Fitting an antibody Fv to a YcfA-like protein

This site on a YcfA-like protein from Alphaproteobacteria poses a problem of mixed chemistry. Its helices, strands and loops present acidic and basic side chains among small hydrophobic patches and exposed backbone, and a binder must cover them without stranding polar groups. All structures and binding effects here come from computation, not experiment.

Target: MCALRTIRLIDRMRKNPQSDWKIDDVITVCREHGLQCQPPRGGGSHYKVAHDRIREIVTIPYKRPIKPVYIRKLVKLVDAVEGR

Starting Fv: VH: DVQLQESGPSLVKPSQTLSLTCSVTGDSVTALLLSWIRKFPGNRLEYMGYVLRGGGAYYNPSLKSRISITRDTSKNQYYLDLNSVTTEDTATYYCANAQFEYWGQGTLVTVSA VL: DIVLTQSPATLSVTPGNSVSLSCRASQSDDLFFHWYQQKSHESPRLLIKFADKLDSGIPSRFSGSGSGTDFTLSINSVETEDFGMYFCQQSSNGLRTFGGGTKLEIK

Structure prediction before any mutation:
Amino acid sequence: MCALRTIRLIDRMRKNPQSDWKIDDVITVCREHGLQCQPPRGGGSHYKVAHDRIREIVTIPYKRPIKPVYIRKLVKLVDAVEGR
Amino acid sequence: DVQLQESGPSLVKPSQTLSLTCSVTGDSVTALLLSWIRKFPGNRLEYMGYVLRGGGAYYNPSLKSRISITRDTSKNQYYLDLNSVTTEDTATYYCANAQFEYWGQGTLVTVSA
Amino acid sequence: DIVLTQSPATLSVTPGNSVSLSCRASQSDDLFFHWYQQKSHESPRLLIKFADKLDSGIPSRFSGSGSGTDFTLSINSVETEDFGMYFCQQSSNGLRTFGGGTKLEIK
């Protein structure tokens, strides 16, 4: 059923990093928060995620489900961008 | 399905403040980060800055605190103010999303006495 | 700041021929690299993301390659609608910057 439009995807990830997250969810978060989200080069399995305001570059494997440790890293990056 | 449109004066006198508006239709303003970019005569593009989702902004250091980028979420509008302009600020001004996937049509601003 | 140097500044081509446009970065650290097209009286249009990924709706005659400091945009069999300006752009830790552009014009 249609979910609430006012709940940001990053907020859902923060609350439940262990959910069944997929790489399309990561790509959507990156678009929403101005992060670069570079797909793996030939044969690779990891997306490179970064923001030009934050020194840390996060690598996230695309295999579903994305392990919670990577979801928490993405949340940390977005929180740093937003000043949380 | 996102539309961006710049508006504002086409002529500004030196020493005045250049003020432009970017109007956004389609997606919610709270989900869309907006950047301002300008193109000088001679086709050089310069990134000017953006506003963060939380309301703060990042500015190109070369604009030396002359710049302010703000937003009004109730109107789905983003604003560029550039103070103390000179003829060197003559350019076409664009708004775009943070990843530069969607651009406005651009508005030419001439700074002339 | 990372400087992007595009060459040539102008490239004249007869439709049907193929061309390559060059962009060189002053530093190689973890660049997120993109190509844009701007035709006369139009806004810039994203062509290629992350050096080699065509954006949705971009014709397959466009392709990108490169890594490190050297990046190339190729157009196989140039069509008349391809004439205009081409810009490279990088996002990395620091200021986002654009190249000076290459003008693609009819020979």
């Amino acid at each position: 059923m249609c979910a609430l439009r006012t709940i940001r995807l990053i907020d859902r990830m923060r609350k439940n990093p262990q959910s069944d997250w997929k790489i399309d969810d990561v790509i959507t978060v990156c678009r929403e928060h101005g992060l670069q989200c570079q797909p793996p080069r030939g044969g690779g399995s990891h997306y490179k995620v970064a923001h030009d305001r934050i020194r840390e570059i996060v690598t996230i494997p695309y295999k579903r489900p994305i392990k919670p440790v990577y979801i928490r890293k993405l949340v940390k990056l977005v929180d740093a961008v937003e000043g949380r | 399905d996102v539309q961006l449109q710049e508006s504002g004066p086409s002529l500004v006198k030196p020493s005045q403040t250049l003020s432009l508006t970017c109007s956004v239709t389609g997606d919610s303003v709270t989900a869309l980060l907006l950047s301002w970019i300008r193109k000088f005569p001679g086709n050089r593009l310069e990134y000017m800055g953006y506003v963060l989702r939380g309301g703060g902004a990042y500015y190109n250091p070369s604009l030396k605190s002359r710049i302010s980028i703000t937003r009004d979420t109730s109107k789905n509008q983003y604003y560029l103010d550039l103070n103390s302009v000179t003829t060197e600020d003559t350019a076409t001004y664009y708004c775009a999303n943070a990843q530069f996937e969607y651009w406005g049509q651009g508005t030419l601003v001439t700074v002339s006495a | 700041d990372i400087v992007l140097t595009q060459s040539p500044a102008t490239l004249s081509v007869t439709p049907g021929n193929s061309v390559s446009l060059s962009c060189r970065a002053s530093q190689s650290d973890d660049l997120f690299f993109h190509w844009y097209q701007q035709k006369s009286h139009e806004s810039p249009r994203l062509l290629i993301k992350f050096a080699d990924k065509l954006d949705s709706g971009i014709p397959s005659r466009f392709s990108g390659s490169g890594s490190g400091t050297d990046f190339t945009l190729s157009i196989n069999s140039v069509e008349t609608e391809d004439f205009g300006m081409y810009f490279c752009q990088q996002s990395s830790n620091g200021l986002r910057t654009f190249g000076g552009g290459t003008k693609l014009e009819i020979k």

Numbering is sequential along each chain. Antibody residues carry VH or VL, and unlabelled residues are the target's. Each mutant is compared with the parent, the best design up to that point.

1. The first mutant is VH p.Tyr58Trp + VH p.Gln99Met + VL p.Arg96His. VH Tyr58 rests against Arg53, VH Gln99 hydrogen-bonds to the backbone of Cys30 and Leu35, and VL Arg96 forms a salt bridge with Asp52. Predicted binding is much weaker, and no reliable complex emerges. Methionine cannot replace the amide's hydrogen bonds and histidine is a short, mostly neutral substitute for arginine, so lost polar pairing is a plausible cause.

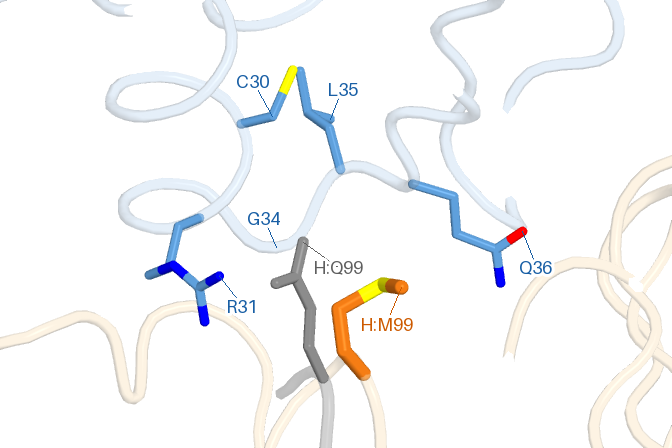
VH p.Gln99Met near Cys30, Arg31 and Leu35, with the old side chain gray, the new one orange and target residues blue. Here and below, any dashes link polar atoms that lie close in one sampled model; the description keeps to bonds found in a majority of the models.

2. In VH p.Leu33Met + VL p.Gly94Ala, the leucine lies against His33, while the glycine's backbone hydrogen-bonds to Asp52 and Arg53. The mutant ranks worse. The methionine only grazes Gly34, the alanine only grazes Asp52, and VH Tyr50 loses its bond to His51. Either swap could be responsible, by loosening the fit at His33 or disturbing the CDR-L3 backbone.

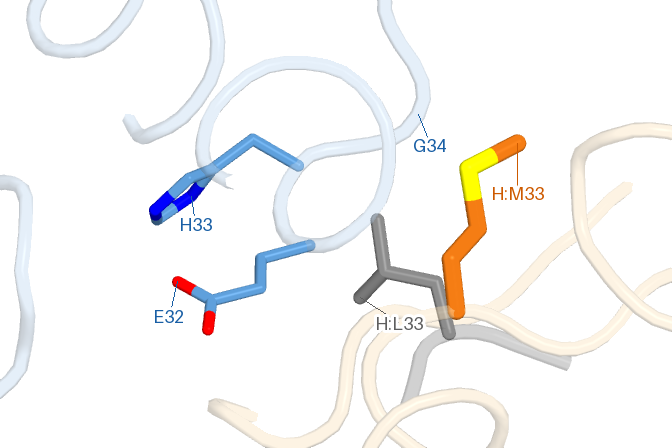
VH p.Leu33Met beside Glu32, His33 and Gly34.

3. VH p.Gly56Arg + VH p.Ala98Ile replaces a CDR-H2 glycine with no lasting contact and a CDR-H3 alanine that just reaches Gly34. The pair is predicted to boost binding and becomes the parent. VH Arg56 hydrogen-bonds to the backbone of Ala80 and Val81, and VH Ile98 settles against Gly34. VH Tyr58 gains a bond to the Val81 backbone, though VL His34 loses one to Gln36. Both swaps make chemical sense: arginine suits the free carbonyls at a helix end, and a target glycine leaves room for a larger hydrophobe.

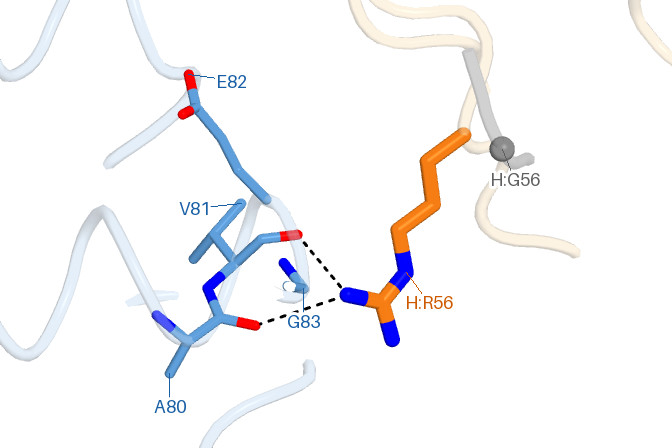
VH p.Gly56Arg beside Ala80, Val81, Glu82 and Gly83.

4. Next is VH p.Ala31Ser + VL p.Leu31Ser + VL p.Ser92His. The alanine has no regular partner, the leucine brushes Gln38 and Lys48, and the serine brushes Asp52. This mutant ranks better, and all three swaps are kept. VL Ser31 hydrogen-bonds to Lys48, while the other new residues stay clear of the target. VL Phe32 gains contact with Cys37 and a backbone bond to Gln38, although VH Arg56 releases Val81 and VL Ser91 no longer packs against Gln36. A small hydroxyl probably suits this polar spot better than leucine, but its effect is not isolated.

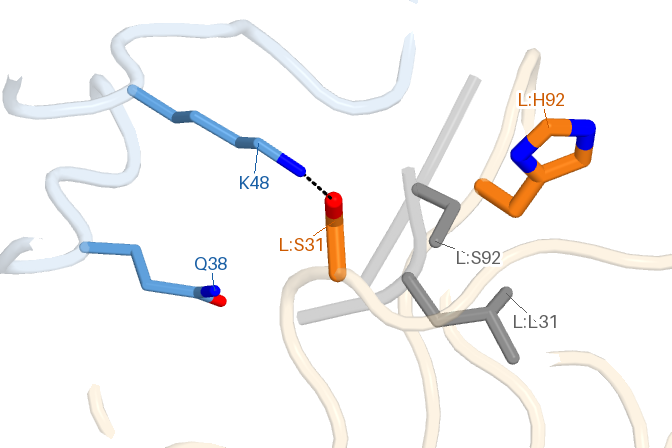
VL p.Leu31Ser + VL p.Ser92His, with Gln38 and Lys48.

5. VL p.Asp52Ser + VL p.Asn93Arg changes an aspartate paired with Arg41 and an asparagine lying against Arg55. It is predicted to diminish binding. Both new residues make only glancing contacts, and packing of VL Lys53 with Pro39 and VL Arg96 with Asp52 is lost, although VH Arg56 regains Val81. Removing a salt bridge while adding positive charge near Arg55 is the likely cost.

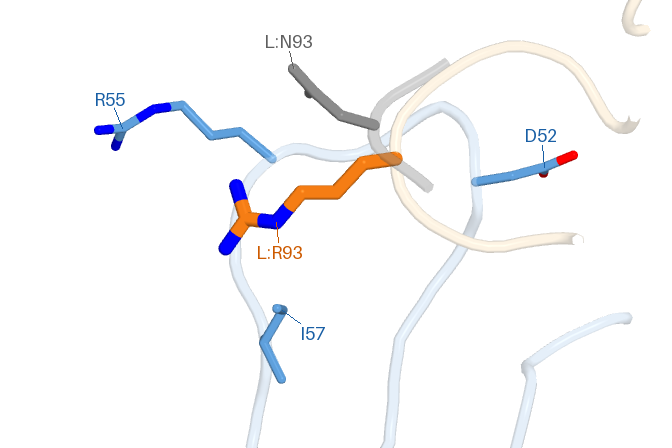
VL p.Asn93Arg near Asp52, Arg55 and Ile57.

6. In VH p.Leu32Gln + VH p.Arg53Tyr + VL p.Ser91Thr, the leucine is out of contact, the arginine skims Glu32, and the serine hydrogen-bonds to Gln36. The mutant ranks far worse. The glutamine merely brushes Arg31 and the tyrosine finds no partner. VL Thr91 leans on Asp52 instead of bonding to Gln36, and VL Phe32 loses its Cys37 contact and Gln38 bond. Threonine's extra methyl may misdirect the hydroxyl in a tight space.

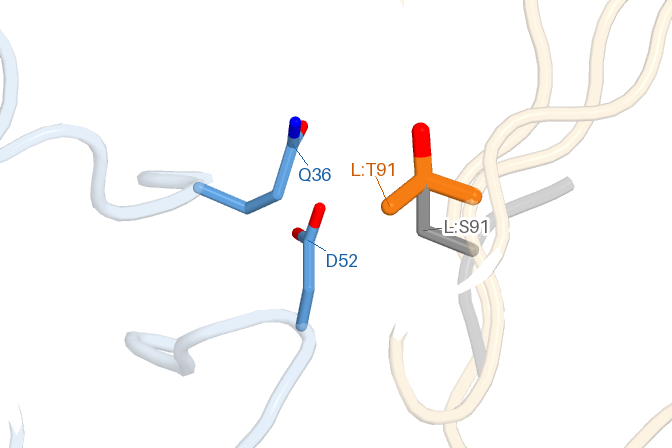
VL p.Ser91Thr with Gln36 and Asp52.

7. VL p.Phe32Tyr + VL p.Gly94Asn alters the ring that covers Gln36, Cys37, Gln38, Lys48 and Ala50, and the glycine bonded to Asp52 and Arg53. The pair is predicted to be strongly deleterious, and the complex cannot be placed with confidence. The added hydroxyl may not fit against the strands, or CDR-L3 may need glycine's conformational freedom.

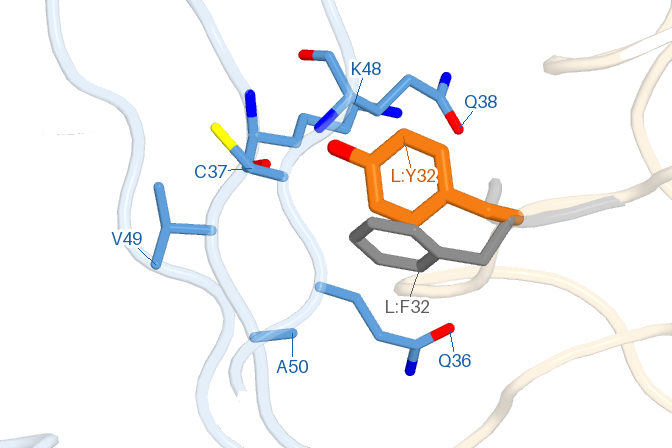
VL p.Phe32Tyr laid onto the parent's pose, near Gln36, Gln38, Lys48 and Ala50.

8. VH p.Leu34Trp + VH p.Gly54Arg changes two residues without persistent target contacts. Predicted binding is stronger, so this becomes the parent. The tryptophan stays away from the target, and the arginine only skims Arg8 and Glu82. VH Arg56 recovers its bond to Val81, while VL Arg96 packs less closely with Asp52. These contacts do not fully explain the gain, which may reflect better support of the VH loops.

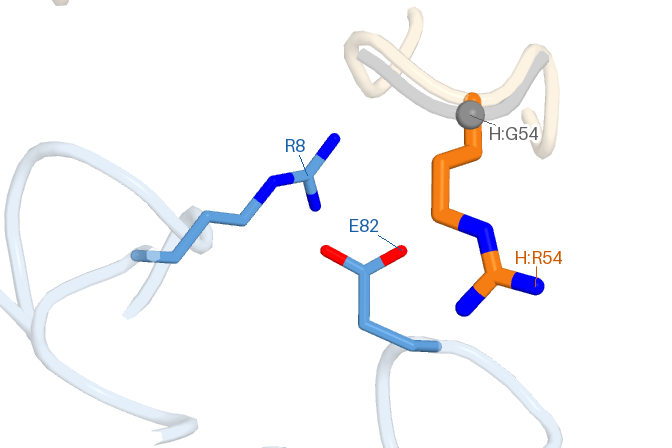
VH p.Gly54Arg near Arg8 and Glu82.

9. Now comes VH p.Arg53Tyr + VH p.Tyr58Phe + VL p.Ser91Thr. The arginine is free, the tyrosine nestles among His51, Arg53 and Val81 while bonding to the Val81 backbone, and the serine bonds to Gln36. This is predicted to diminish binding sharply. VH Tyr53 remains unengaged, VH Phe58 keeps the packing without the bond, and VL Thr91 only grazes Gln36 and Asp52. VL Phe32 again loosens, and VH Gln99 stops packing against Arg31. The lost hydroxyl bonds probably contribute.

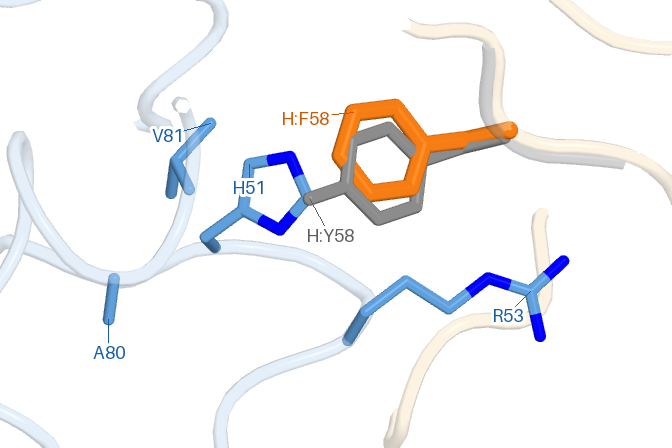
VH p.Tyr58Phe among His51, Arg53, Ala80 and Val81.

10. VH p.Leu32Gln + VH p.Arg53Tyr + VL p.Ser91Thr returns on the current parent, where the leucine brushes Arg31, the arginine is free and the serine bonds to Gln36. It ranks far worse. The Fv moves on the target, and the new residues make only faint contacts. VH Leu33 gains Gly34 and VH Gln99 bonds to the Arg31 backbone, but CDR-H2 loses links to His51, Ala80 and Glu82. The Gln36 bond is missing too, a recurring feature of VL Thr91.

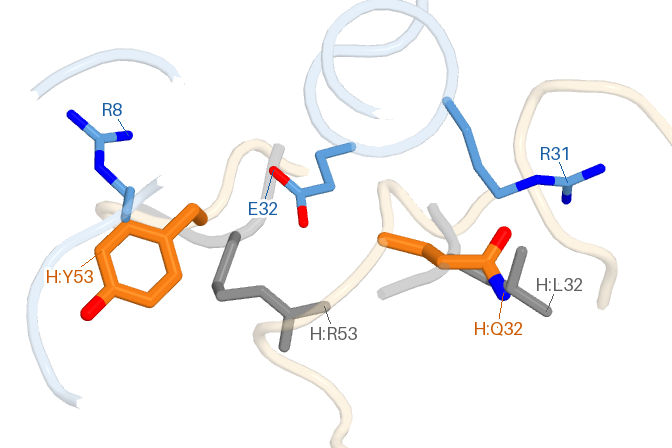
VH p.Arg53Tyr + VH p.Leu32Gln, with Arg8, Arg31 and Glu32.

11. In VH p.Leu32Gln + VL p.Phe32Trp + VL p.Asn93Arg, the phenylalanine covers the strands, while the leucine and asparagine lightly touch Arg31 and Asp52, respectively. Predicted binding is much weaker. Those light contacts persist, but the tryptophan misses Cys37 and the backbone bond to Gln38. The Fv is displaced, detaching VH Arg56 from Ala80 and Val81 and VH Gln99 from Arg31. The larger ring may be hard to seat.

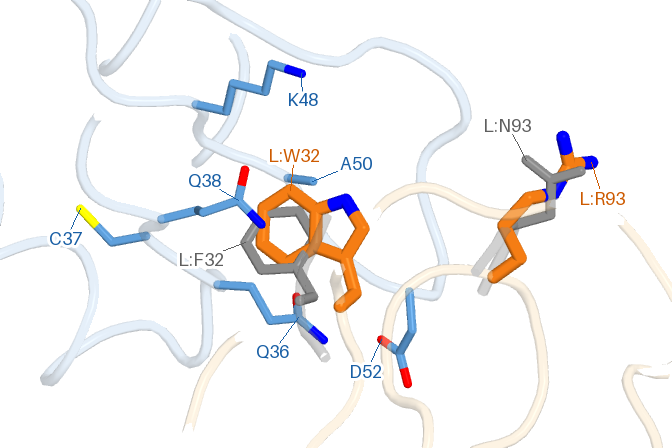
VL p.Phe32Trp + VL p.Asn93Arg, with Gln36, Cys37, Gln38, Lys48 and Asp52.

12. VH p.Arg53Tyr + VH p.Tyr58Phe changes the unengaged arginine and the tyrosine bonded to Val81. The pair is predicted to be deleterious. VH Tyr53 skims Leu4 and Arg8, and VH Phe58 packs as before but lacks the hydrogen bond, a likely cost. Mutant 9 differs only by VL p.Ser91Thr and fares far worse than the parent, so the threonine appears to carry its own penalty.

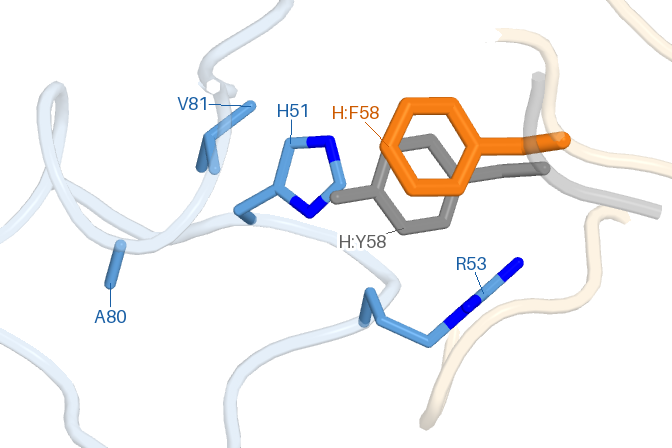
VH p.Tyr58Phe beside His51, Arg53 and Val81.

13. VH p.Leu32Gln + VL p.Phe32Trp replaces the leucine at the edge of Arg31 and the ring over the strands. It ranks far worse, with no dependable binding geometry. The large loss in mutant 11 therefore does not require VL Arg93, though the remaining two swaps are still not separated.

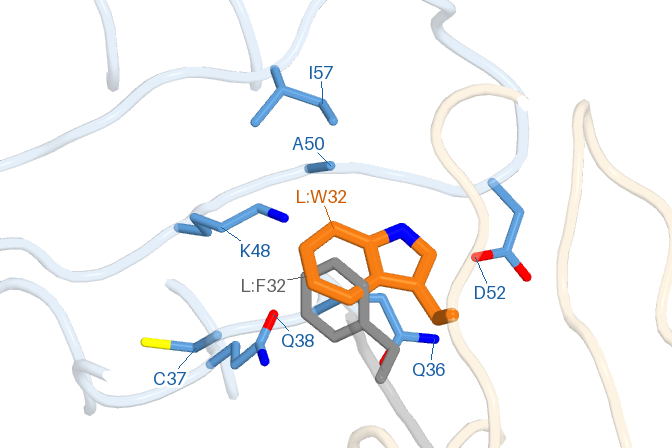
VL p.Phe32Trp near Gln36, Gln38, Lys48 and Ala50.

14. VH p.Tyr58Phe + VL p.Phe32Trp + VL p.Asp52Ser involves the bond to Val81, the ring over the strands and the salt bridge to Arg41. It is predicted to diminish binding greatly. Both new rings keep their predecessors' packing partners, but the bonds to Val81 and Gln38 disappear. Arg41 loses its salt bridge and its bond to the backbone of framework VL Gly66, and VH Gln99 leaves Arg31. Packing alone seems unable to offset these polar losses.

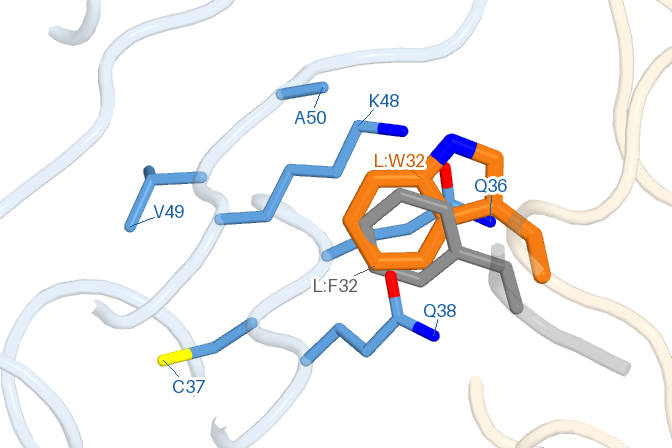
VL p.Phe32Trp against Gln36, Cys37, Gln38, Lys48 and Ala50.

15. In VL p.Asp30Trp + VL p.Ser31His + VL p.Gly94Arg, the aspartate grazes Gln38 and Arg41, the serine bonds to Lys48, and the glycine pairs backbones with Asp52. Predicted binding is far weaker. VL Trp30 lies against Lys48 and Ile57, and VL His92 also reaches Ile57, but VL His31 has no partner, and VL Phe32 and VH Gln99 lose contacts. VL Arg94 preserves the backbone bond while bringing its charge close to Arg55. That repulsion and the lost Lys48 bond may outweigh the new packing.

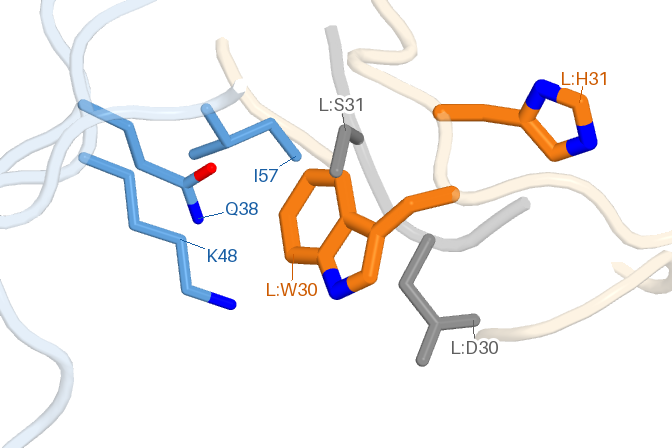
VL p.Asp30Trp + VL p.Ser31His near Gln38, Lys48 and Ile57, with the parent laid onto the mutant's pose.

16. VL p.Phe32Trp + VL p.Asp52Ser changes the strand-covering ring and the partner of Arg41. It ranks far worse. The tryptophan retains only Gln36, and Arg41 loses both its salt bridge and VL Gly66. New contacts of VH Ser31 with Glu32 and VL Ser31 with Gln38 do not compensate. Every mutant with VL Trp32 loses the backbone bond to Gln38, suggesting a poor fit, although that swap is never tested alone.

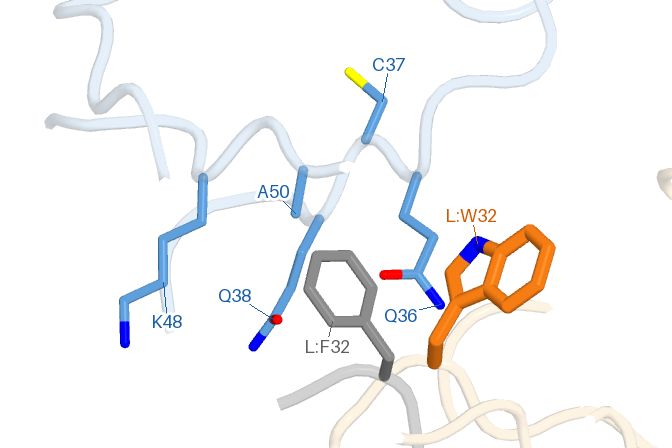
VL p.Phe32Trp beside Gln36, Cys37, Gln38, Lys48 and Ala50.

The best design is mutant 8, which also carries the swaps of mutants 3 and 4. It ranks far better than the start, and its interface is predicted with confidence.

Final Fv: VH: DVQLQESGPSLVKPSQTLSLTCSVTGDSVTSLLWSWIRKFPGNRLEYMGYVLRRGRAYYNPSLKSRISITRDTSKNQYYLDLNSVTTEDTATYYCANIQFEYWGQGTLVTVSA VL: DIVLTQSPATLSVTPGNSVSLSCRASQSDDSFFHWYQQKSHESPRLLIKFADKLDSGIPSRFSGSGSGTDFTLSINSVETEDFGMYFCQQSHNGLRTFGGGTKLEIK

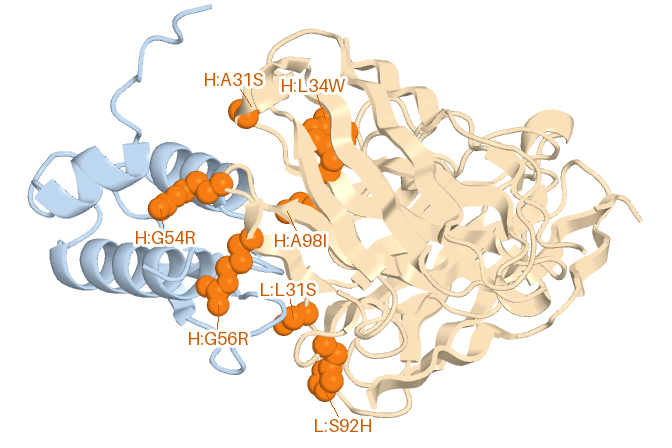
The final complex, with the target pale blue, the Fv pale orange and side chains that differ from the start as orange spheres.

On the VL side, the predictions favor phenylalanine at VL 32 over the target's strands, with VL Phe50 alongside at Cys37, Gln38 and Pro39. Around these rings they favor small serines at VL 31 and VL 91, bonding to Lys48 and Gln36, and glycine at VL 94, pairing with the Asp52 backbone. Complementary charges complete the site: VL Asp52 with Arg41, VL Arg96 with Asp52, and VH Glu101 with Arg31.

On the VH side, they favor hydrogen-bond donors, VH Arg56 and VH Tyr58, at the Ala80–Val81 helix end, with VH Tyr50 bonding to His51. Branched hydrophobes at VH 33 and VH 98 cover His33 and Gly34, and VH Gln99 rests against Arg31. Since all swaps come in combination, individual preferences remain inferences. The predictions argue against enlarging VL 32, branching VL 91, adding a side chain at VL 94, placing positive charge near Arg55, or giving up established polar bonds for extra bulk.